Target, a class I SAM-dependent methyltransferase from Desulfitobacteriaceae: MNEALFDHVATHYDSWYDTELGSVSDQVERHLAQSMFKAPGPKVLEIGCGTGQYTSLLVQEGYEVTAMDISSEMMALAKKKIATIEENNSKAKPVHWWNADITEILDQLETYDGIFSMTAFEFVPKPENVLQKLFNRLKSRGCMMIGLIAGMSAWSEYYAEAVRNNPTSVFARATLYTKEEICSWQIGGAVEIGECLFFPPNVQTTAEALAIEDKREGNPGFVVAKWVKGNTI

Starting design, an 86-residue minibinder: MSRFDELLEIIEKHKDDPRLRPLYEKLKEIAKEAKDPEMRAYKLHAFFFPESKEKVEKNGPSHMGILEKEQFLEALLNEAKKRLGQ

In silico complex, binder last:
């Protein structure tokens, strides 16, 4: 029997953002994160691991990751992905899974060589305070890096419009900070900023997106911020 | 009431229609398997787009892909309201 009652809906809402635009945005964001994140030792805390997209990258780069997420359901997908990597790489270090809300367990953290988070701090209340406490958990010369969808961009406007049309969106709970706001946070050490997603979300092809990205004009849709702890004697 | 719950409620009223029974059974399955709205939207999208499911499981969803799944659920709900008299 048919799904004809909903066929036209399915044909207009395919997986474009998971296959075409998502691939381009992921490529650009991942490249920026990889270029900026370098911890001086193997112990890394990942906040907001989701389905393990960056967990897998961190493991492949040789880190021993503590992967934290509030969603046990997302984490189940991440565990499956990591298990596949471990089957194919006997030198991969174990991942330590922590189902928790970072804001509730700050006092329970160990110290780490690196702290890594992509697209999580948009959902954390009072992120400056949380990041200050996280910075104190870095070892000497440790690296803390976060990636965020940036405010005052074509991308943040796209998400804002989507939330106006559907207030139940997960993005209704997000705060999209500008580069200037992130730079104003008093965390520790100097902040290093990387920028990407200069192409708008309505580009039609991968080639168009990358051509616009190479110009690096206007406000970025995504910002990576890094803080490095100085030497302590 | 979540958008997912609204859709399930509408489709349940029509569960005896053989054209809608497979969707009804899938919605009930998803409701038992997942409580997180994002995961429910993900599983519902995957029911309609099995090739997308495979790619997302391998590479992970983009932030636009998450929004796309929410928009697909909203579109299904709006169509159900129009066709089924809500």
């Amino acid at each position: 029997m048919n799904e004809a009652l909903f066929d036209h809906v399915a044909t207009h809402y395919d997986s474009w953002y998971d296959t075409e635009l998502g691939s381009v945005s992921d490529q650009v964001e991942r490249h920026l994160a990889q270029s900026m994140f370098k911890a001086p030792g193997p112990k890394v805390l990942e906040i907001g691991c989701g389905t393990g997209q960056y967990t897998s990258l961190l493991v492949q780069e040789g880190y021993e990751v503590t992967a934290m997420d509030i969603s046990s359901e997302m984490m189940a997908l991440a565990k499956k992905k990591i298990a596949t990597i471990e089957e194919n790489n006997s030198k991969a270090k174990p991942v330590h899974w922590w189902n928790a809300d970072i804001t509730e367990i700050l006092d329970q953290l160990e110290t780490y060589d690196g702290i890594f988070s992509m697209t999580a701090f948009e959902f954390v209340p009072k992120p400056e305070n949380v990041l200050q406490k996280l910075f104190n958990r870095l070892k000497s010369r440790g690296c803390m890096m976060i990636g965020l969808i940036a405010g005052m961009s074509a991308w943040s406007e796209y998400y804002a419009e989507a939330v106006r049309n559907n207030p139940t969106s997960v993005f209704a709970r997000a705060t999209l900070y500008t580069k200037e706001e992130i730079c104003s946070w008093q965390i520790g050490g100097a902040v290093e900023i990387g920028e990407c997603l200069f192409f708008p979300p309505n580009v039609q092809t991968t080639a168009e997106a990358l051509a616009i990205e190479d110009k690096r004009e206007g406000n970025p849709g995504f910002v990576v911020a890094k803080w490095v702890k100085g030497n302590t004697i | 009431m979540s958008r997912f719950d609204e859709l399930l409620e509408i489709i349940e009223k029509h569960k005896d229609d053989p054209r809608l029974r497979p969707l009804y059974e899938k919605l009930k399955e998803i409701a038992k398997e997942a409580k997180d709205p994002e995961m429910r939207a993900y599983k519902l999208h995957a029911f309609f787009f099995p090739e997308s499911k495979e790619k997302v499981e391998k590479n992970g969803p983009s932030h636009m892909g998450i929004l796309e799944k929410e928009q697909f659920l909203e579109a299904l709900l709006n169509e159900a309201k129009k066709r089924l008299g809500q």

The binder's fifth helix supplies most of the interface. Its His63, Met64 and Leu67 sit among the target's Tyr17, Trp155, Tyr158, Tyr159 and Phe171, while its later turns cover the target's Phe6 and Val9. A binder loop and the start of helix 3 meet a second target patch, from Ser71 to Leu77. All structures and binding effects here are model predictions, and experiments might show otherwise.

The first mutant combines R19A and E70L and is predicted to bind much more weakly than the starting design. The binder's Arg19, in a loop, lay against the target's Leu5, and Glu70, in helix 5, hydrogen-bonded to the target's Ser169 and the backbone of Val170. Leucine cannot make those bonds, but the mutant has no reliable pose, and neither edit can be blamed alone.

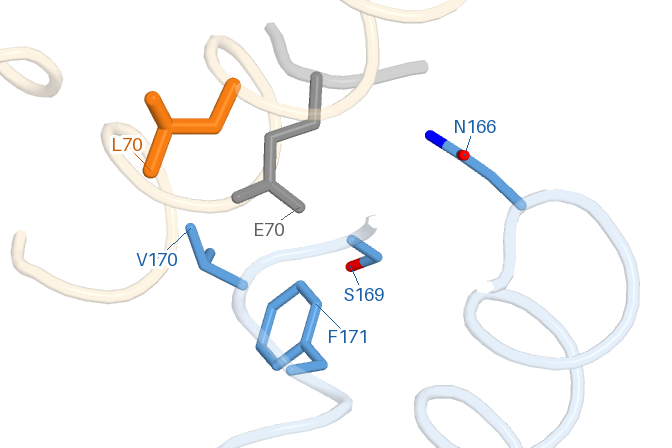
E70L beside the target's Ser169 and Val170, with the old side chain gray, the new one orange and target residues blue. Throughout, dashed lines are the polar contacts of just the one model drawn; the text follows the consensus of the predictions, so the two can differ.

With D36E, predicted affinity is higher. Both acids at this loop position hydrogen-bond to the target's Ser71 and, through the backbone, to its Glu73. The longer glutamate also rests against both residues, which may explain the gain despite the like charge nearby. This mutant becomes the current lead.

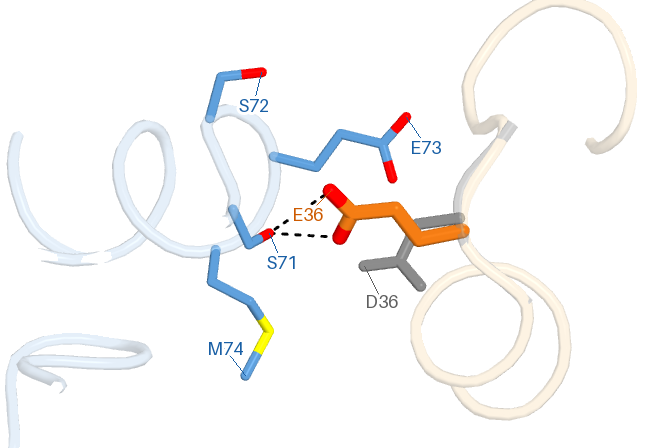
D36E with the target's Ser71 and Glu73.

Adding E68A is expected to help. In helix 5, Glu68 bonded to the backbone of the target's Asp18 but placed one negative charge beside another. Alanine packs against the target's Tyr17 and Asp18 and makes a backbone hydrogen bond to its Tyr13. Relief of repulsion is a likely benefit, and the current lead now carries D36E and E68A.

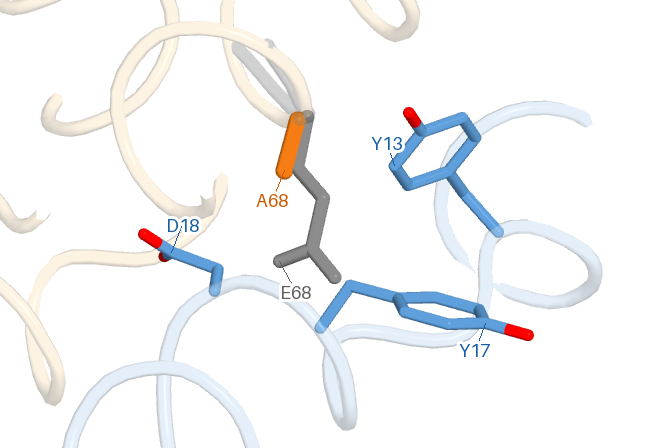
E68A among the target's Tyr13, Tyr17 and Asp18.

Together, E36L and E74A rank far worse than the current lead. Leucine in the loop still touches the target's Glu73 but loses the hydrogen bond to Ser71. In helix 5, Glu74 only grazed the target's Asn166, and alanine makes no lasting contact. The lost bond is a plausible cause, although the pair does not isolate it.

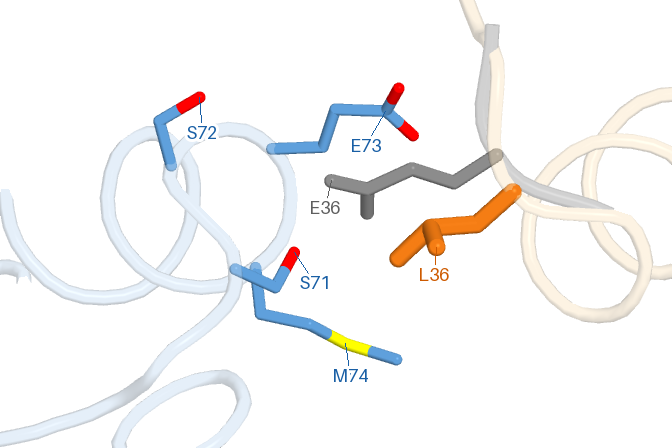
E36L next to the target's Ser71 and Glu73.

H45Y leaves predicted binding about the same. This helix 3 residue trades a hydrogen bond to the target's Asp18 for packing against Tyr13 and Asp18. The two may be of similar value, and histidine stays.

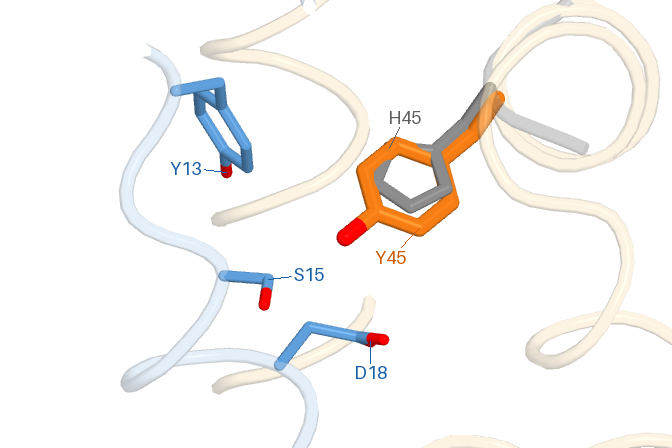
H45Y with the target's Tyr13 and Asp18.

A mutant carrying E38I and P61M is predicted to bind much more tightly. In helix 3, isoleucine keeps the glutamate's contact with the target's Met74, a suitably nonpolar partner, while giving up Val170. In the loop before helix 5, methionine packs on the target's Thr51 as proline did and adds a backbone hydrogen bond, perhaps because it has the amide hydrogen that proline lacks. Nearby, the binder's Tyr42 reaches the target's Leu77, and His63 settles against the target's Glu29 and Thr119. The credit cannot be divided, and both edits join the current lead.

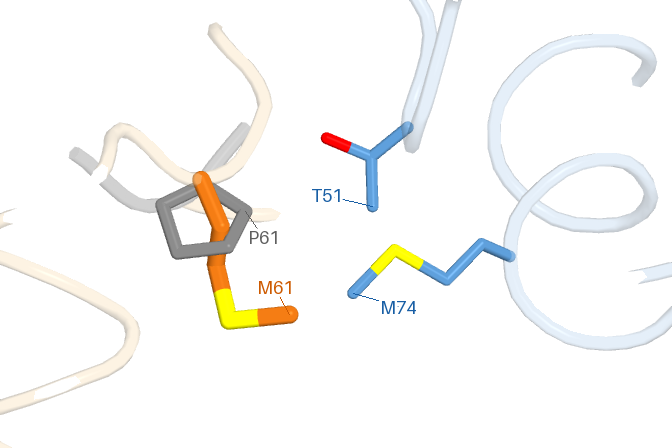
P61M near the target's Thr51 and Met74.

For E36I, predicted affinity is much lower. Glutamate bonded to the target's Ser71 and packed on Glu73, whereas isoleucine hardly reaches either. The binder shifts, and its distant Ile11 and Leu20 leave the target's Phe6. Both acids tried at position 36 bond to the serine and neither hydrophobic residue does, suggesting that this bond helps hold the pose.

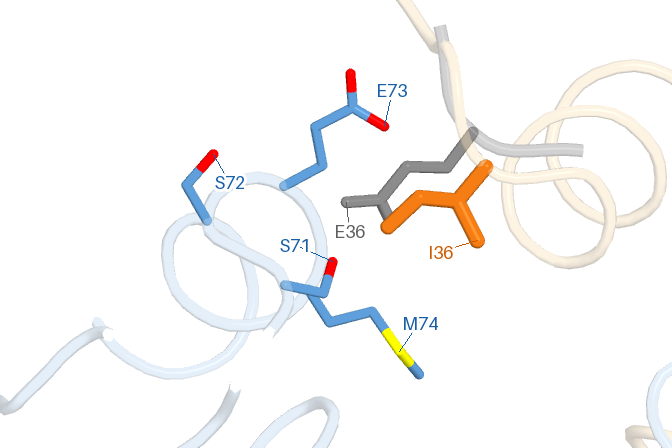
E36I beside the target's Ser71 and Glu73.

K55S makes little difference to predicted affinity. Lys55, in helix 4, only brushes the target's Thr19, so little seems to be lost when serine falls out of reach. The current lead is unchanged.

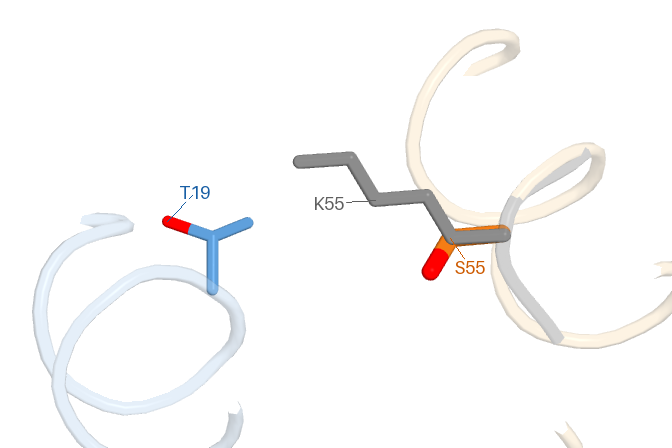
K55S and the target's Thr19.

The F72M mutant is predicted to bind more weakly. In helix 5, the phenylalanine ring spans the target's Val9, Ala10 and Tyr13. Methionine retains the last two but loses Val9, and the binder's Ala68 loses its backbone bond to the target's Tyr13. A broad, rigid ring probably covers this surface better than a flexible chain.

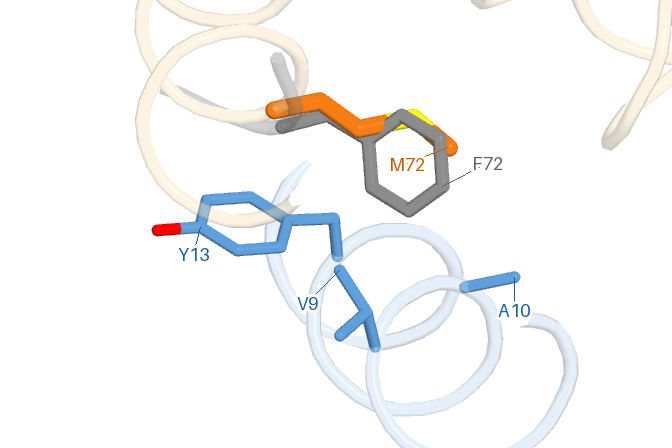
F72M against the target's Val9, Ala10 and Tyr13.

Combining M61F with A68N is expected to hurt. Phenylalanine preserves the loop's contacts with the target's Thr51 and reaches Met74, but the binder's Met39 loses that same methionine and Tyr42 leaves the target's Leu77. Asparagine exchanges alanine's contacts with the target's Tyr13 and Asp18 for packing and a hydrogen bond at Tyr17. Either larger side chain might be disturbing its neighbors.

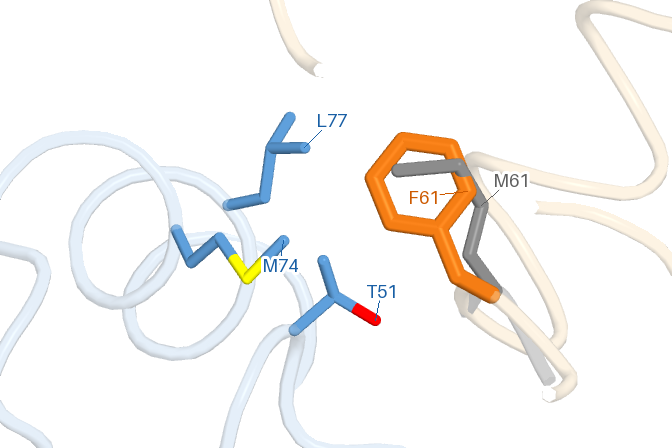
M61F with the target's Thr51, Met74 and Leu77.

Predicted binding is weaker with H63R. At the start of helix 5, histidine hydrogen-bonds to the target's Glu29 and Tyr159 while packing on Thr119, Ile149 and Phe171. Arginine keeps most of this, forms a salt bridge with Glu29 and reaches Phe222. However, the binder's Met39 and Tyr42 lose contacts with the target's Met74 and Leu77, respectively. The pocket may suit a compact ring better than a long, charged chain.

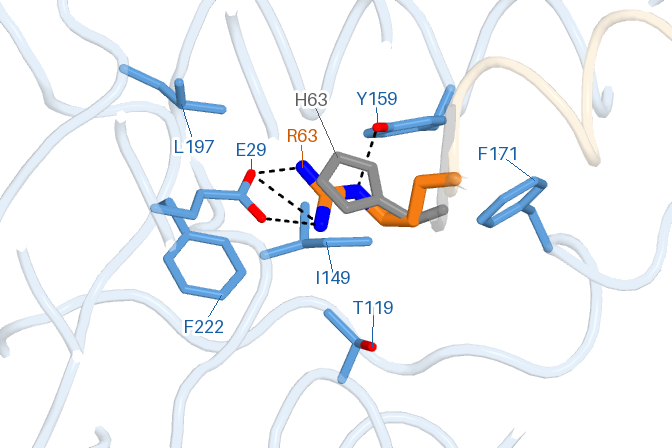
H63R among the target's Glu29, Thr119, Ile149, Tyr159, Phe171 and Phe222.

E70M also ranks worse than the current lead. Methionine lies against the target's Ser169 and Val170 but cannot reproduce glutamate's hydrogen bonds to them. Since this edit is made alone, it suggests that the target loop here favors a hydrogen-bond acceptor over nonpolar packing.

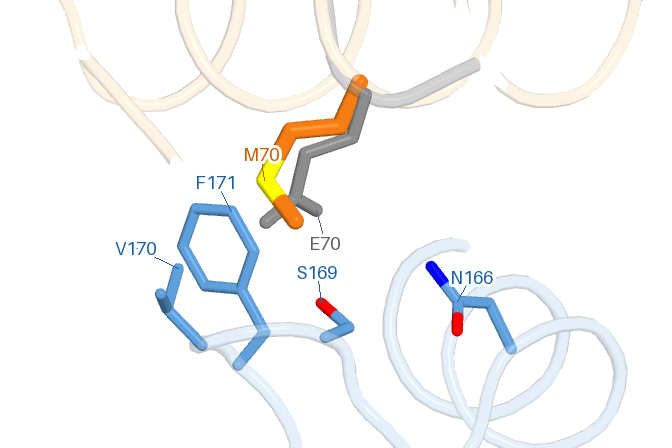
E70M beside the target's Ser169 and Val170.

When E70R is paired with E79L, predicted affinity is far lower. Arginine bonds to the backbone of the target's Thr168 in place of Ser169 and Val170. Further along helix 5, leucine keeps the target's Phe6 and Val9 but loses glutamate's hydrogen bond to His8. Either loss could matter, though every mutant lacking Glu70 has ranked worse.

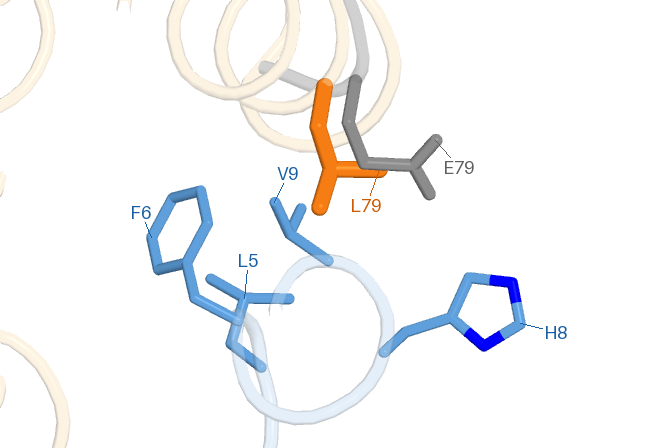
E79L with the target's Phe6, His8 and Val9.

The F49Y mutant ranks about level with the current lead. In this loop, phenylalanine packs on the target's Ala10 and Tyr13. Tyrosine adds a hydrogen bond to the Ala10 backbone but loses Tyr13, an apparently even exchange that is not kept.

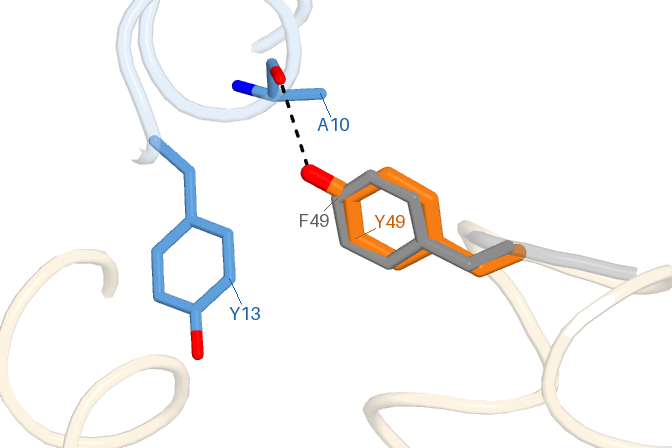
F49Y near the target's Ala10 and Tyr13.

G60L and A80L together are predicted to weaken binding. Loop position 60 scarcely meets the target as either glycine or leucine. In helix 5, Ala80 sat against the target's Phe6, whereas leucine meets Leu5, and the binder's Ile11 and Leu20 lose Phe6 too. Extra bulk may crowd that ring out, although losing a flexible glycine could also contribute.

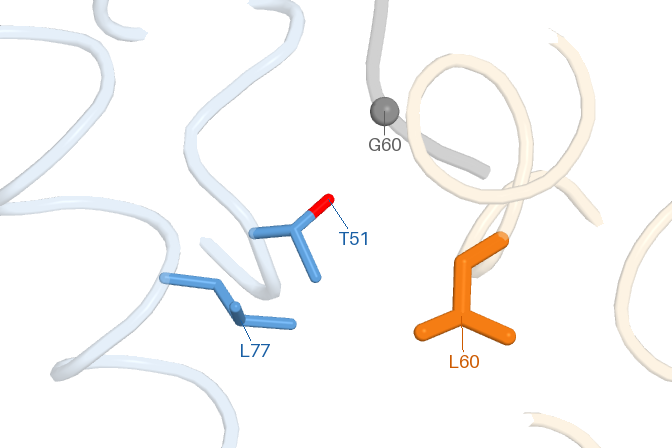
G60L near the target's Thr51 and Leu77, with the old binder laid onto the new pose.

With I66S, predicted affinity is lower. Isoleucine in helix 5 bridges the target's Met74 and Phe171, while serine touches only Phe171. A small polar side chain probably fills the space between these nonpolar residues poorly.

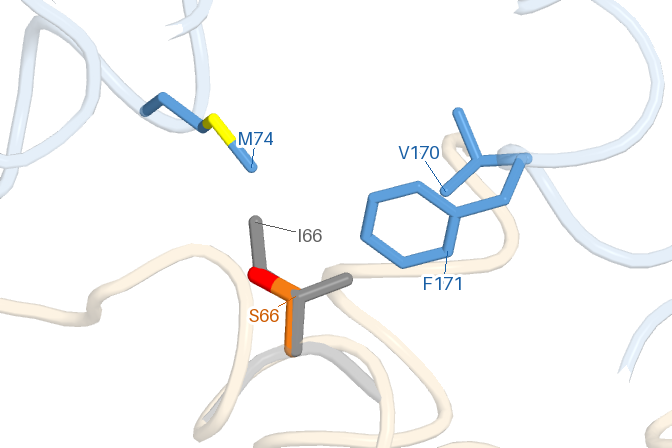
I66S with the target's Met74 and Phe171.

S52A has little effect on predicted binding. Alanine removes a hydrogen bond from helix 4 to the target's Asp18, but the binder's His45 forms one instead, which may compensate. Serine is retained.

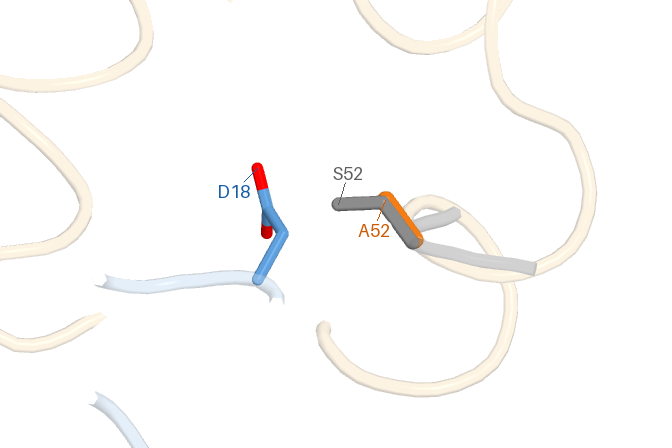
S52A and the target's Asp18.

The best design carries D36E, E38I, P61M and E68A. It has a confidently modelled interface and is predicted to bind much more tightly than the starting design.

Final design: MSRFDELLEIIEKHKDDPRLRPLYEKLKEIAKEAKEPIMRAYKLHAFFFPESKEKVEKNGMSHMGILAKEQFLEALLNEAKKRLGQ

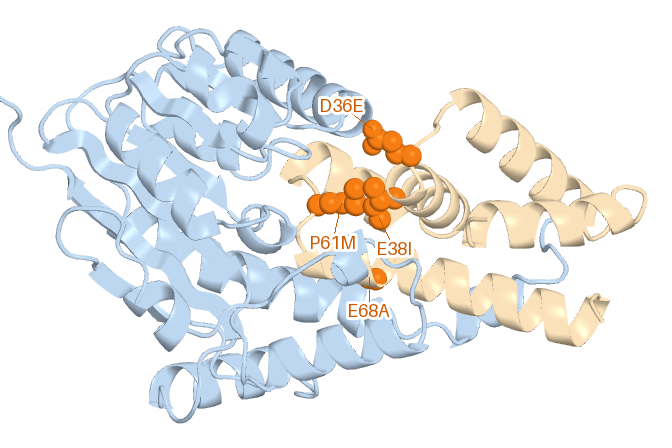
The final complex, with the target pale blue, the binder pale orange and side chains that differ from the start as orange spheres.

Against this target, the predictions favor a helix 5 with histidine at binder position 63, a sizable hydrophobic residue at 66 and an aromatic ring at 72. Met64 and Leu67, which were never varied, complete the packing against the target's aromatic cluster. Glutamates are favored at binder positions 36 and 70, where they hydrogen-bond to the target's Ser71 and Ser169, respectively. Alanine at 68 is preferred to an acid beside the target's Asp18, and Ile38 and Met61 are favored as a pair. Binder positions 45, 49, 52 and 55 tolerate the replacements tried. The predictions argue against hydrophobic residues at 36 or 70, arginine at 63 and, less certainly, added bulk at 80 beside the target's Phe6.